A protein surface built from loops and strands poses a mixed chemical problem. Its nonpolar side chains favor burial, but the backbone and polar side chains beside them give up water only at a cost. A binder has to cover the former while offering hydrogen bonds to the latter.

The target here is a group-specific protein from Bacillus, possibly a single domain of it, and the binder is an antibody Fv. All structures and binding outcomes are computer predictions rather than measurements.

Target sequence: MDIYTLYHYVCKPIKIEHTVGGSYPNPLIVYITKVNNDKSIEVICTNSLGLMVSEKFTELQITKYICL

Starting design: VH: EVQLVQSGAEVKKPGESLKISCKGSGYTSNLGFIGWVRQMPGKGLEWMGIIRLATDEKRYSPSFQGQVTISADKSITTAYLQWSSLKASDTAMYYCARTDLLLNNMYWGQGTLVTVSS VL: DIVMTQTPLSSPVTLGQPASISCRSSQSLVDDNGRTFLSWLQQRPGQPPRLLIYDLSNRLSGVPDRFSGSGAGTDFTLKISRVEAEDVGVYYCMQDYSKAHTFGGGTKVEIK

Backbone model:
Amino acid sequence: MDIYTLYHYVCKPIKIEHTVGGSYPNPLIVYITKVNNDKSIEVICTNSLGLMVSEKFTELQITKYICL
Amino acid sequence: EVQLVQSGAEVKKPGESLKISCKGSGYTSNLGFIGWVRQMPGKGLEWMGIIRLATDEKRYSPSFQGQVTISADKSITTAYLQWSSLKASDTAMYYCARTDLLLNNMYWGQGTLVTVSS
Amino acid sequence: DIVMTQTPLSSPVTLGQPASISCRSSQSLVDDNGRTFLSWLQQRPGQPPRLLIYDLSNRLSGVPDRFSGSGAGTDFTLKISRVEAEDVGVYYCMQDYSKAHTFGGGTKVEIK
Repeated sequence: MDIYTLYHYVCKPIKIEHTVGGSYPNPLIVYITKVNNDKSIEVICTNSLGLMVSEKFTELQITKYICL
Repeated sequence: EVQLVQSGAEVKKPGESLKISCKGSGYTSNLGFIGWVRQMPGKGLEWMGIIRLATDEKRYSPSFQGQVTISADKSITTAYLQWSSLKASDTAMYYCARTDLLLNNMYWGQGTLVTVSS
Repeated sequence: DIVMTQTPLSSPVTLGQPASISCRSSQSLVDDNGRTFLSWLQQRPGQPPRLLIYDLSNRLSGVPDRFSGSGAGTDFTLKISRVEAEDVGVYYCMQDYSKAHTFGGGTKVEIK
């Protein structure tokens, strides 16, 4: 997904497929709070317990964006 | 005001089937999980497994895989824990737990005591 | 499975004194982003468990600030700065790093 499309999802929910280990759901629903110039995203999401966490996913960690 | 209400205590014989329930109310999202925890008399906590409400993904601890079935009915906000054939070693207290992202907390049922004796 | 080992098994404490509970994991609970997937639960006598702390040090709403969690890698500590009578119970660490969540064996806190 290009960076301009990612900016559209700031403060909106989107689902991602990712390669981060077994603590997070996959696919994972995230609320993007910031899109960085390297296309990493800063998000609010759930951890494996379903509790709120802030996280950063790099472009390499994200294998697919799924619009809701 | 989130509440989890579990079904009542059970007295069973070995080999009988059983399905216990955990009904929830007052939560604000389905982005959490419902999980089941066993506590044998006088012992510690054991994680049995979870079901994720958004995806129906189930994950069992290895010692419980194939021993129990976890399920949920989202239309009535109820989770279930089910045995096809109880053993005396299944005598325990069973707790359900649920998380809610927006309330950012974990809520627990009151427990269901299951007694399996010959 | 990740094995969680708690010490001590029992911690008798005088009211108003601190308590410290240790937990060790059989592998690191830190993910690629530096987040530590360790939780602490309290179970008062005759009650369901209660989650106190998640992600190493995040205290849940309604949990007094006398409870704090810390640690690194595989070694974790729950501290109660001043034990009150209501703190009696069994404390469990729990990891949610793997899909097969596991508990420690528990530490009983009691008033002497």

Residues are numbered sequentially along each chain, not by an antibody convention. The starting design is the first running best.

## Trial 1: Heavy-chain L31 and R52

Heavy-chain L31->V + R52->I, in CDR-H1 and CDR-H2, is predicted to disfavor binding. The pair shortens one nonpolar side chain and removes a positive charge. Neither the start nor the variant can be placed reliably on the target, so contacts cannot explain the loss.

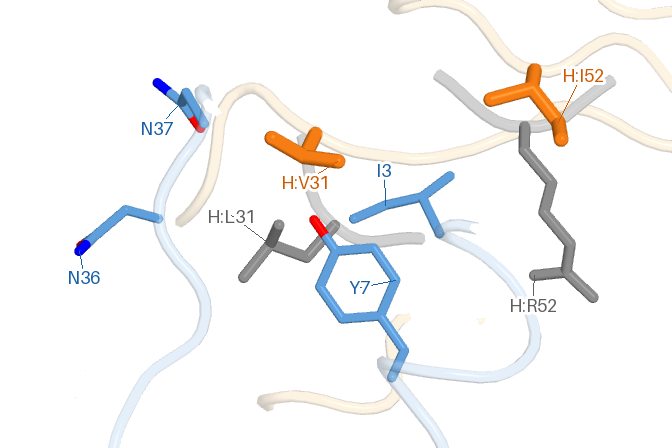
Heavy-chain L31->V + R52->I near target I3, Y7, N36 and N37, with the old binder laid onto the new pose, old side chains in gray, new ones in orange and target residues in blue. Throughout, dashed lines are the polar contacts of just the one model drawn; the text counts only contacts that most of the models share.

## Trial 2: Light-chain L60

The light-chain L60->V variant is compared with the running best, and its predicted binding is worse. Valine keeps this CDR-L2 position nonpolar but branches closer to the backbone. The binding geometry remains uncertain, leaving the cause open.

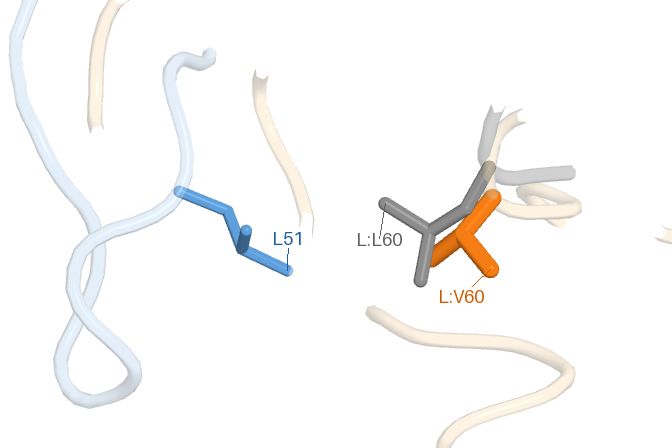
Light-chain L60->V, shown with target L51.

## Trial 3: Heavy-chain R52 and N104

With heavy-chain R52->K + N104->S, engagement with the target is expected to fade. Both substitutions are conservative, keeping a positive charge in CDR-H2 and a small polar group in CDR-H3. Without a dependable pose, the loss cannot be traced to any contact.

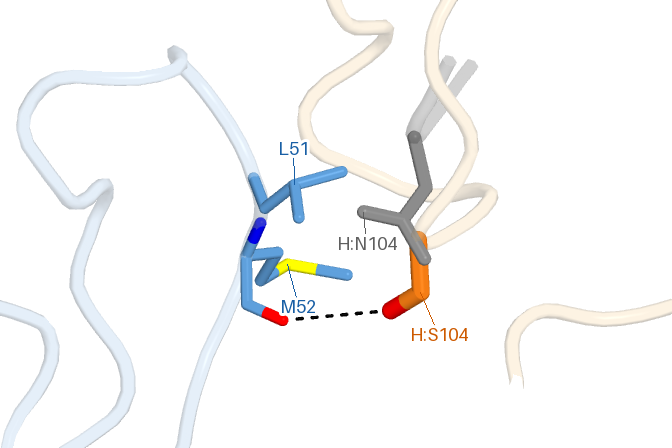
Heavy-chain N104->S beside target L51 and M52.

## Trial 4: Light-chain D96

For light-chain D96->F, the computed consequence for complex formation is a loss. An aromatic ring replaces a small acid in CDR-L3, but neither complex is defined well enough to show why that matters. The start remains the running best.

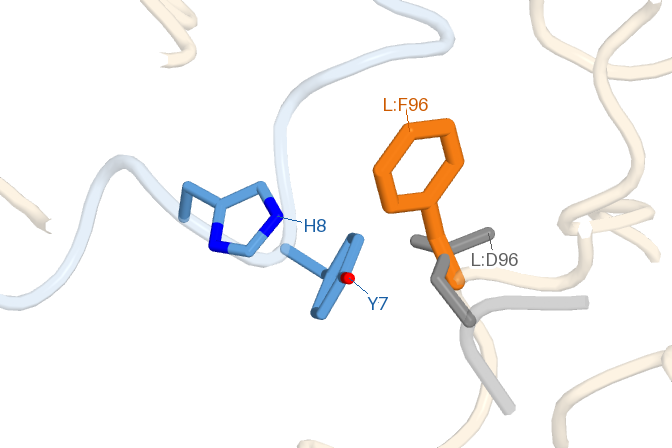
Light-chain D96->F near target Y7 and H8, with the old binder laid onto the new pose.

## Trial 5: Position 101 of each chain

For heavy-chain L101->A + light-chain H101->F, predicted binding improves. A credible pose emerges where there was none. Heavy-chain A101 in CDR-H3 grazes target T46, G50 and M52, while light-chain F101 in CDR-L3 rests against target L49.

Alanine may relieve crowding, and phenylalanine may suit a leucine better than the more polar histidine does. Because the substitutions arrive together, neither can take the credit alone. Both are carried forward in the new running best.

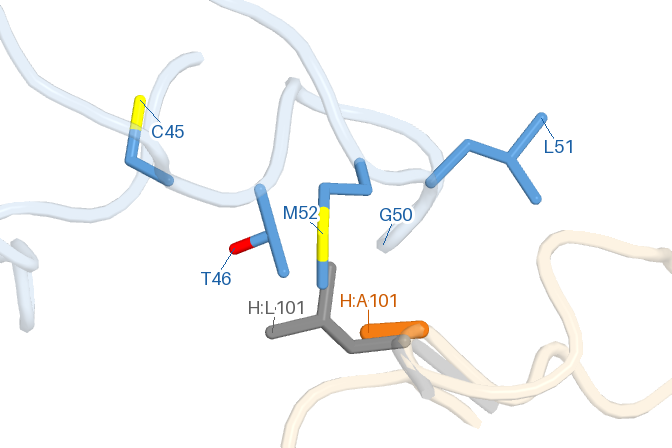
Heavy-chain L101->A among target C45, T46, G50, L51 and M52.

## Trial 6: Light-chain D96

Light-chain D96->Y is predicted to render the binder far less potent at binding than the running best. The aspartate lies against target S48 and L49, with its backbone hydrogen bonded to target S23 and S48 and its side chain also bonded to S48. With tyrosine, no reliable pose remains. A bulky ring plausibly disrupts this compact polar network.

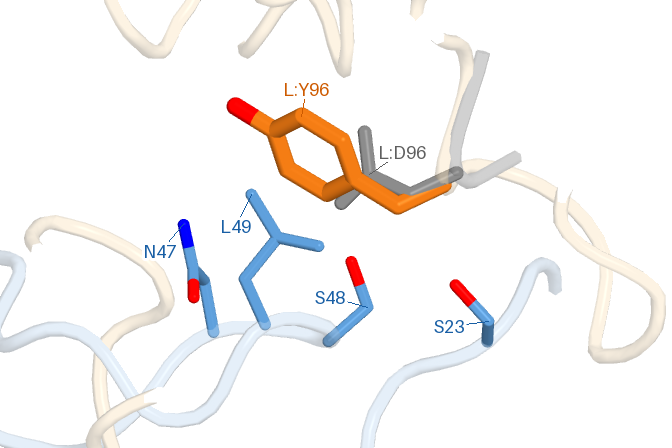
Light-chain D96->Y laid onto the earlier design's pose, near target S23, N47, S48 and L49.

## Trial 7: Heavy-chain D100

Heavy-chain D100->M, within CDR-H3, strongly disfavors modelled binding. The aspartate only brushes target G50, yet the methionine variant has no well-defined placement. So slight a contact does not explain so large a loss. The aspartate may instead help to shape its own loop.

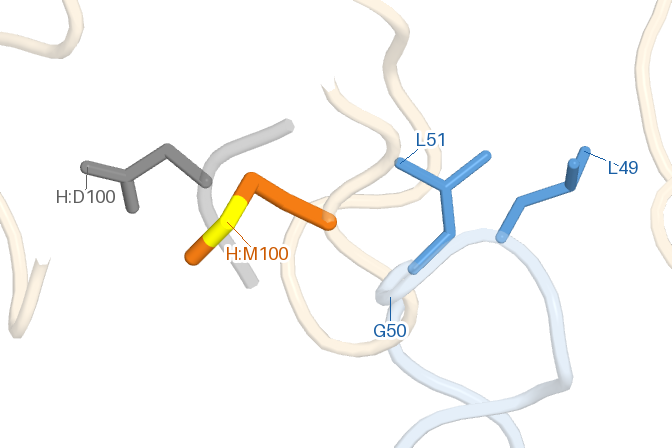
Heavy-chain D100->M laid onto the earlier design's pose, near target L49, G50 and L51.

## Trial 8: Light-chain D96 and S98

Set against the running best, light-chain D96->Y + S98->Q is judged far worse in predicted binding. Light-chain S98 makes only glancing contact with target S23, whereas D96 bonds to both target S23 and S48. The variant's pose is uncertain. Tyrosine alone already causes a large loss, and glutamine does not rescue it.

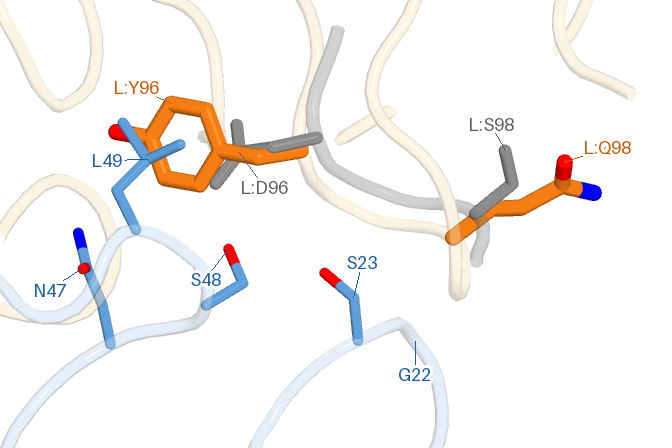
Light-chain D96->Y + S98->Q laid onto the earlier design's pose, near target G22, S23, S48 and L49.

## Trial 9: Heavy-chain A101

The heavy-chain A101->I variant's engagement with the target is predicted to weaken. Alanine just reaches target T46, G50 and M52, and with isoleucine the pose becomes unreliable, as it was in the designs carrying leucine. This single substitution supports the inference that there is little room here, and alanine stays.

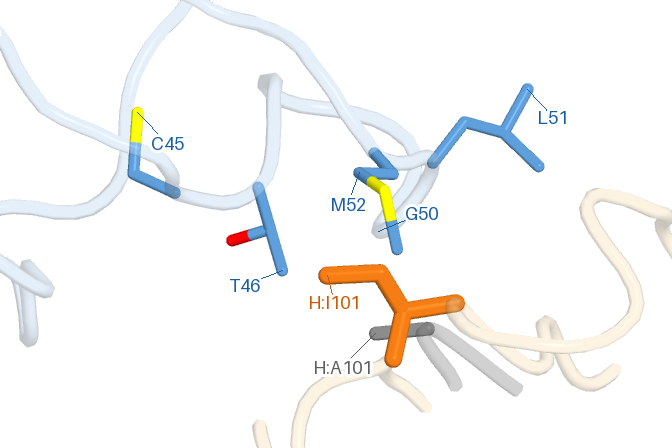
Heavy-chain A101->I among target C45, T46, G50, L51 and M52.

## Trial 10: Heavy-chain G32 and light-chain L60

Heavy-chain G32->P + light-chain L60->M brings a large computed loss in complex formation. Beforehand, the CDR-H1 glycine lightly touches target G50 and the leucine has no consistent target contact. Afterward, the binder cannot be placed with confidence. Proline restricts the backbone and may distort CDR-H1, although an effect of the methionine cannot be excluded.

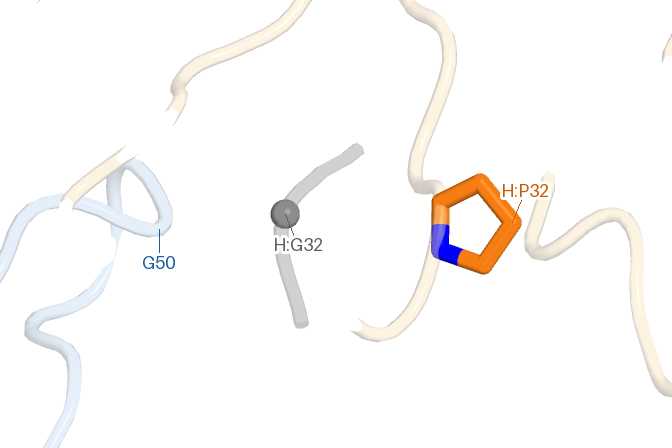
Heavy-chain G32->P laid onto the earlier design's pose, beside target G50.

## Trial 11: Light-chain Y54

For light-chain Y54->R, binding is expected to deteriorate sharply. Although it is a framework residue, the tyrosine packs against target L51, and the arginine variant has no settled pose. A flexible, charged side chain is probably a poor replacement for a ring that covers a leucine.

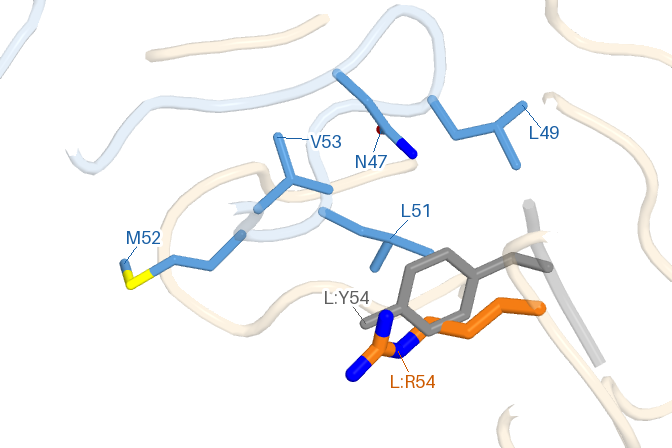
Light-chain Y54->R laid onto the earlier design's pose, near target N47, L49, L51 and V53.

## Trial 12: Heavy-chain A54

Heavy-chain A54->G is predicted to leave the binder about as potent at binding as the running best. Neither residue makes steady target contact from this CDR-H2 position. Elsewhere, heavy-chain R52 gains a hydrogen bond to the backbone of target N47, while light-chain D55 loses its bond to that residue and heavy-chain L31 stops packing against target T46. These shifts may roughly cancel, and the substitution is not kept.

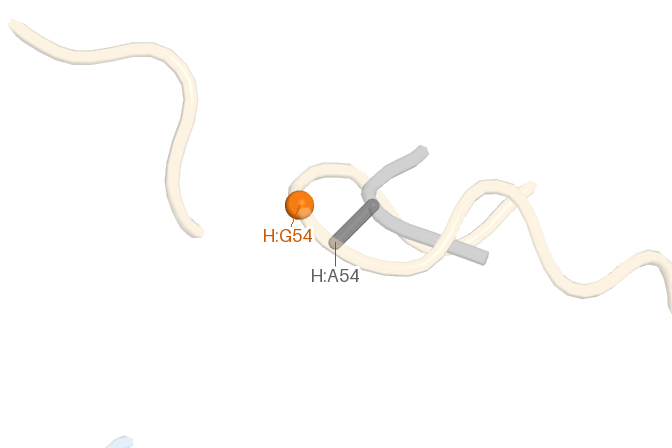
Heavy-chain A54->G, with no target residue close enough to be drawn.

## Trial 13: Heavy-chain R52 and light-chain S39

Heavy-chain R52->Y + light-chain S39->N favors predicted binding. Like the arginine, the tyrosine lies against target P25 and hydrogen bonds to the backbone of target S48, but it also packs against that serine. In CDR-L1, serine and asparagine alike only skim target L49. Heavy-chain R59 gains a bond to the backbone of target S23, while heavy-chain L31 loses its packing with target T46.

The ring may fit this surface more closely while still providing a hydrogen bond, though its effect is not separated from that of the asparagine. Both substitutions enter the running best.

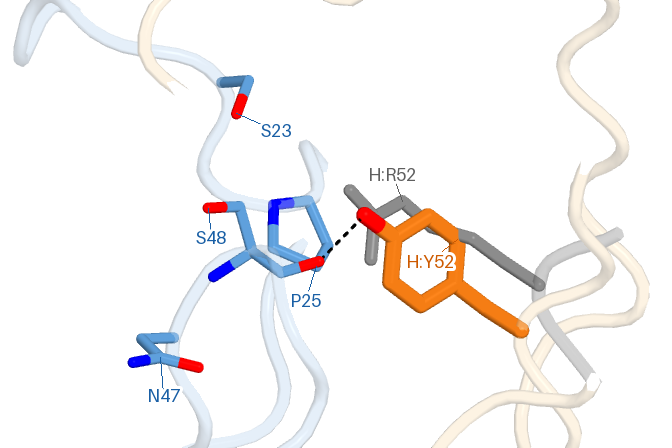
Heavy-chain R52->Y beside target S23, P25, N47 and S48.

## Trial 14: Light-chain D96

Light-chain D96->Y is now compared with the updated running best, and its computed binding is far worse. This time the variant has an interpretable pose. Tyrosine hydrogen bonds to target N47 and packs against N47, S48 and L49, but the aspartate's bonds to target S23 and S48 are gone.

The disturbance spreads. Heavy-chain Y52, R59 and T99 lose, respectively, packing with target P25, a bond to the target S23 backbone and packing with target L49. New packing of heavy-chain M106 on target L49 and light-chain F37 on target S23 apparently cannot make up for the original network.

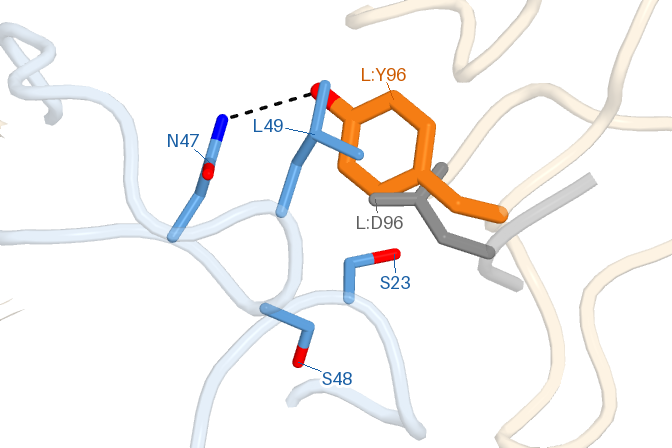
Light-chain D96->Y beside target S23, N47, S48 and L49.

## Trial 15: Heavy-chain R59 and light-chain Y54

With heavy-chain R59->F + light-chain Y54->E, modelled engagement fades greatly. Phenylalanine cannot reproduce the CDR-H2 arginine's hydrogen bond to the target S23 backbone, and glutamate puts a charge where a ring covered target L51. No trustworthy pose remains. Either substitution could contribute, but the result agrees with trial 11 in suggesting that this leucine prefers an uncharged partner.

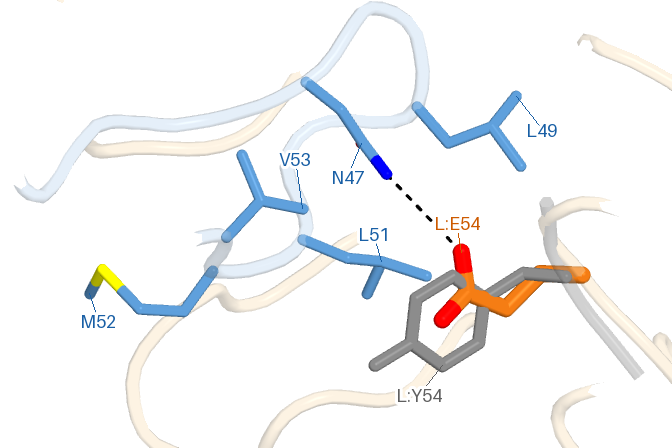
Light-chain Y54->E near target N47, L49, L51, M52 and V53.

## Trial 16: Heavy-chain T99

The predicted consequence of heavy-chain T99->W for complex formation is a large loss. This CDR-H3 threonine nestles against target L49, G50 and L51 and hydrogen bonds to the L49 backbone. The tryptophan variant has no clear placement. Its large ring system lacks the hydroxyl and probably cannot fit so close to the target's main chain.

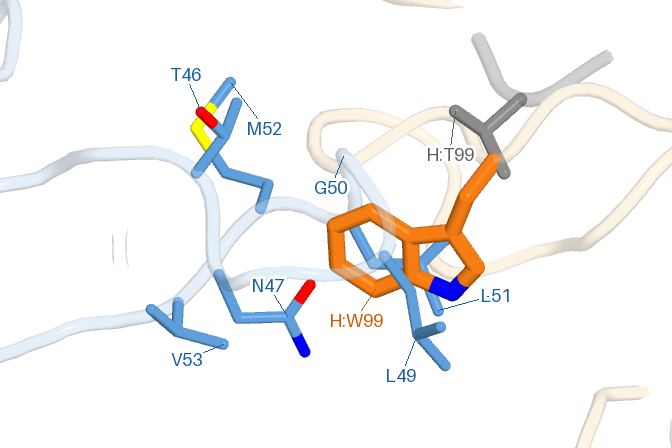
Heavy-chain T99->W laid onto the earlier design's pose, among target residues including L49, G50 and L51.

## Trial 17: Heavy-chain F33

For heavy-chain F33->Y, binding is expected to deteriorate. Both rings pack against target L49 from CDR-H1, but in the variant the backbone of light-chain D96 loses its hydrogen bond to target S48. The added hydroxyl may be costly to bury or may nudge the neighboring network out of alignment. Phenylalanine stays.

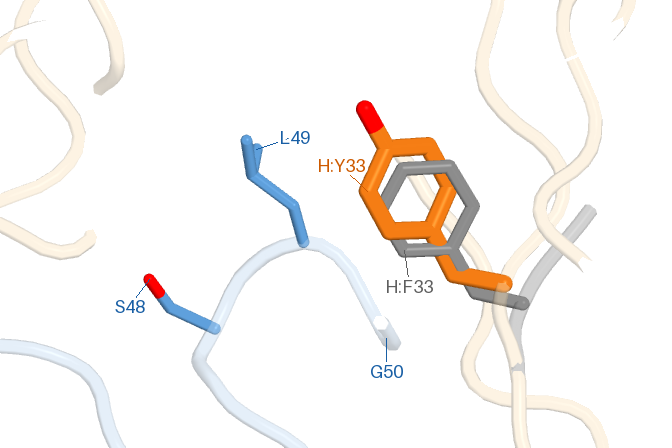
Heavy-chain F33->Y beside target S48, L49 and G50.

## Trial 18: Light-chain D31

Light-chain D31->N is predicted to make the binder more potent at binding than the running best. The CDR-L1 aspartate rests against target G21, with its negative charge close to that of target E55. Asparagine keeps the packing and adds a hydrogen bond to the G21 backbone. Neighboring light-chain D32 also gains a bond to that backbone, along with packing against target V20.

An amide of nearly the same size as the acid thus appears to relieve repulsion while supplying a hydrogen bond donor. The substitution is kept.

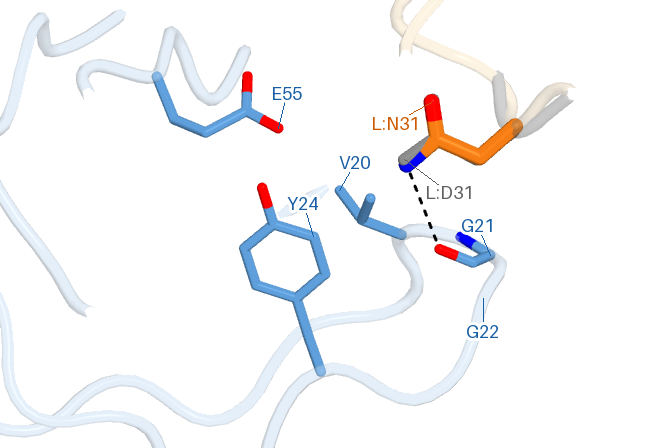
Light-chain D31->N near target V20, G21, G22, Y24 and E55.

## The resulting design and its interface

The overall best is the trial 18 variant, which carries heavy-chain R52->Y + L101->A and light-chain D31->N + S39->N + H101->F. Its predicted binding is far better than that of the start, although confidence in the modelled interface is only moderate.

Final design: VH: EVQLVQSGAEVKKPGESLKISCKGSGYTSNLGFIGWVRQMPGKGLEWMGIIYLATDEKRYSPSFQGQVTISADKSITTAYLQWSSLKASDTAMYYCARTDALLNNMYWGQGTLVTVSS VL: DIVMTQTPLSSPVTLGQPASISCRSSQSLVNDNGRTFLNWLQQRPGQPPRLLIYDLSNRLSGVPDRFSGSGAGTDFTLKISRVEAEDVGVYYCMQDYSKAFTFGGGTKVEIK

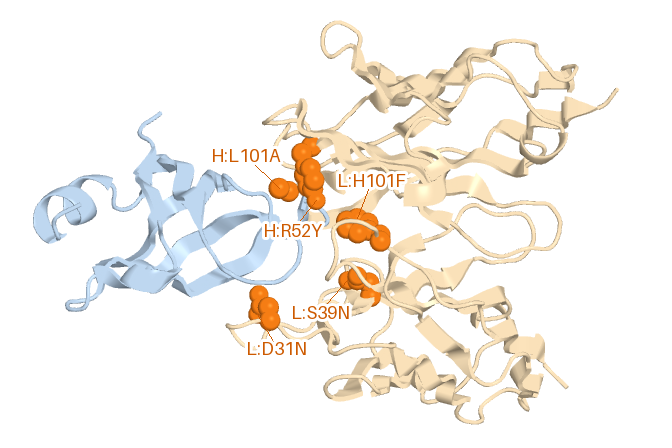
The whole final complex, with the target in pale blue, the binder in pale orange and the side chains that differ from the start as orange spheres.

The predictions favor a binder that covers the two target leucines L49 and L51 with largely nonpolar surface. Heavy-chain F33 and light-chain M94 and F101 gather around the first, and the ring of light-chain Y54 lies on the second. Where CDR-H3 approaches this segment, small side chains are preferred: a hydrogen-bonding threonine at heavy-chain 99 and alanine at heavy-chain 101.

Around this core, they favor closely fitted polar contacts. Light-chain D96 bridges target S23 and S48, while heavy-chain Y52, R59 and N104 bond to the backbone of target S48, S23 and M52, respectively. A neutral amide at light-chain 31 suits the target G21 backbone and the nearby acid E55. That acid also forms a salt bridge with light-chain R35 and a hydrogen bond with light-chain N33, though no trial tests those two positions.

The predictions argue against aromatic bulk at light-chain 96 or heavy-chain 99, a large branched side chain at heavy-chain 101, a charge at light-chain 54, an added hydroxyl at heavy-chain 33 and an acid at light-chain 31. They also favor keeping heavy-chain D100 and, less certainly, G32, which hardly touch the target but may hold their loops in shape.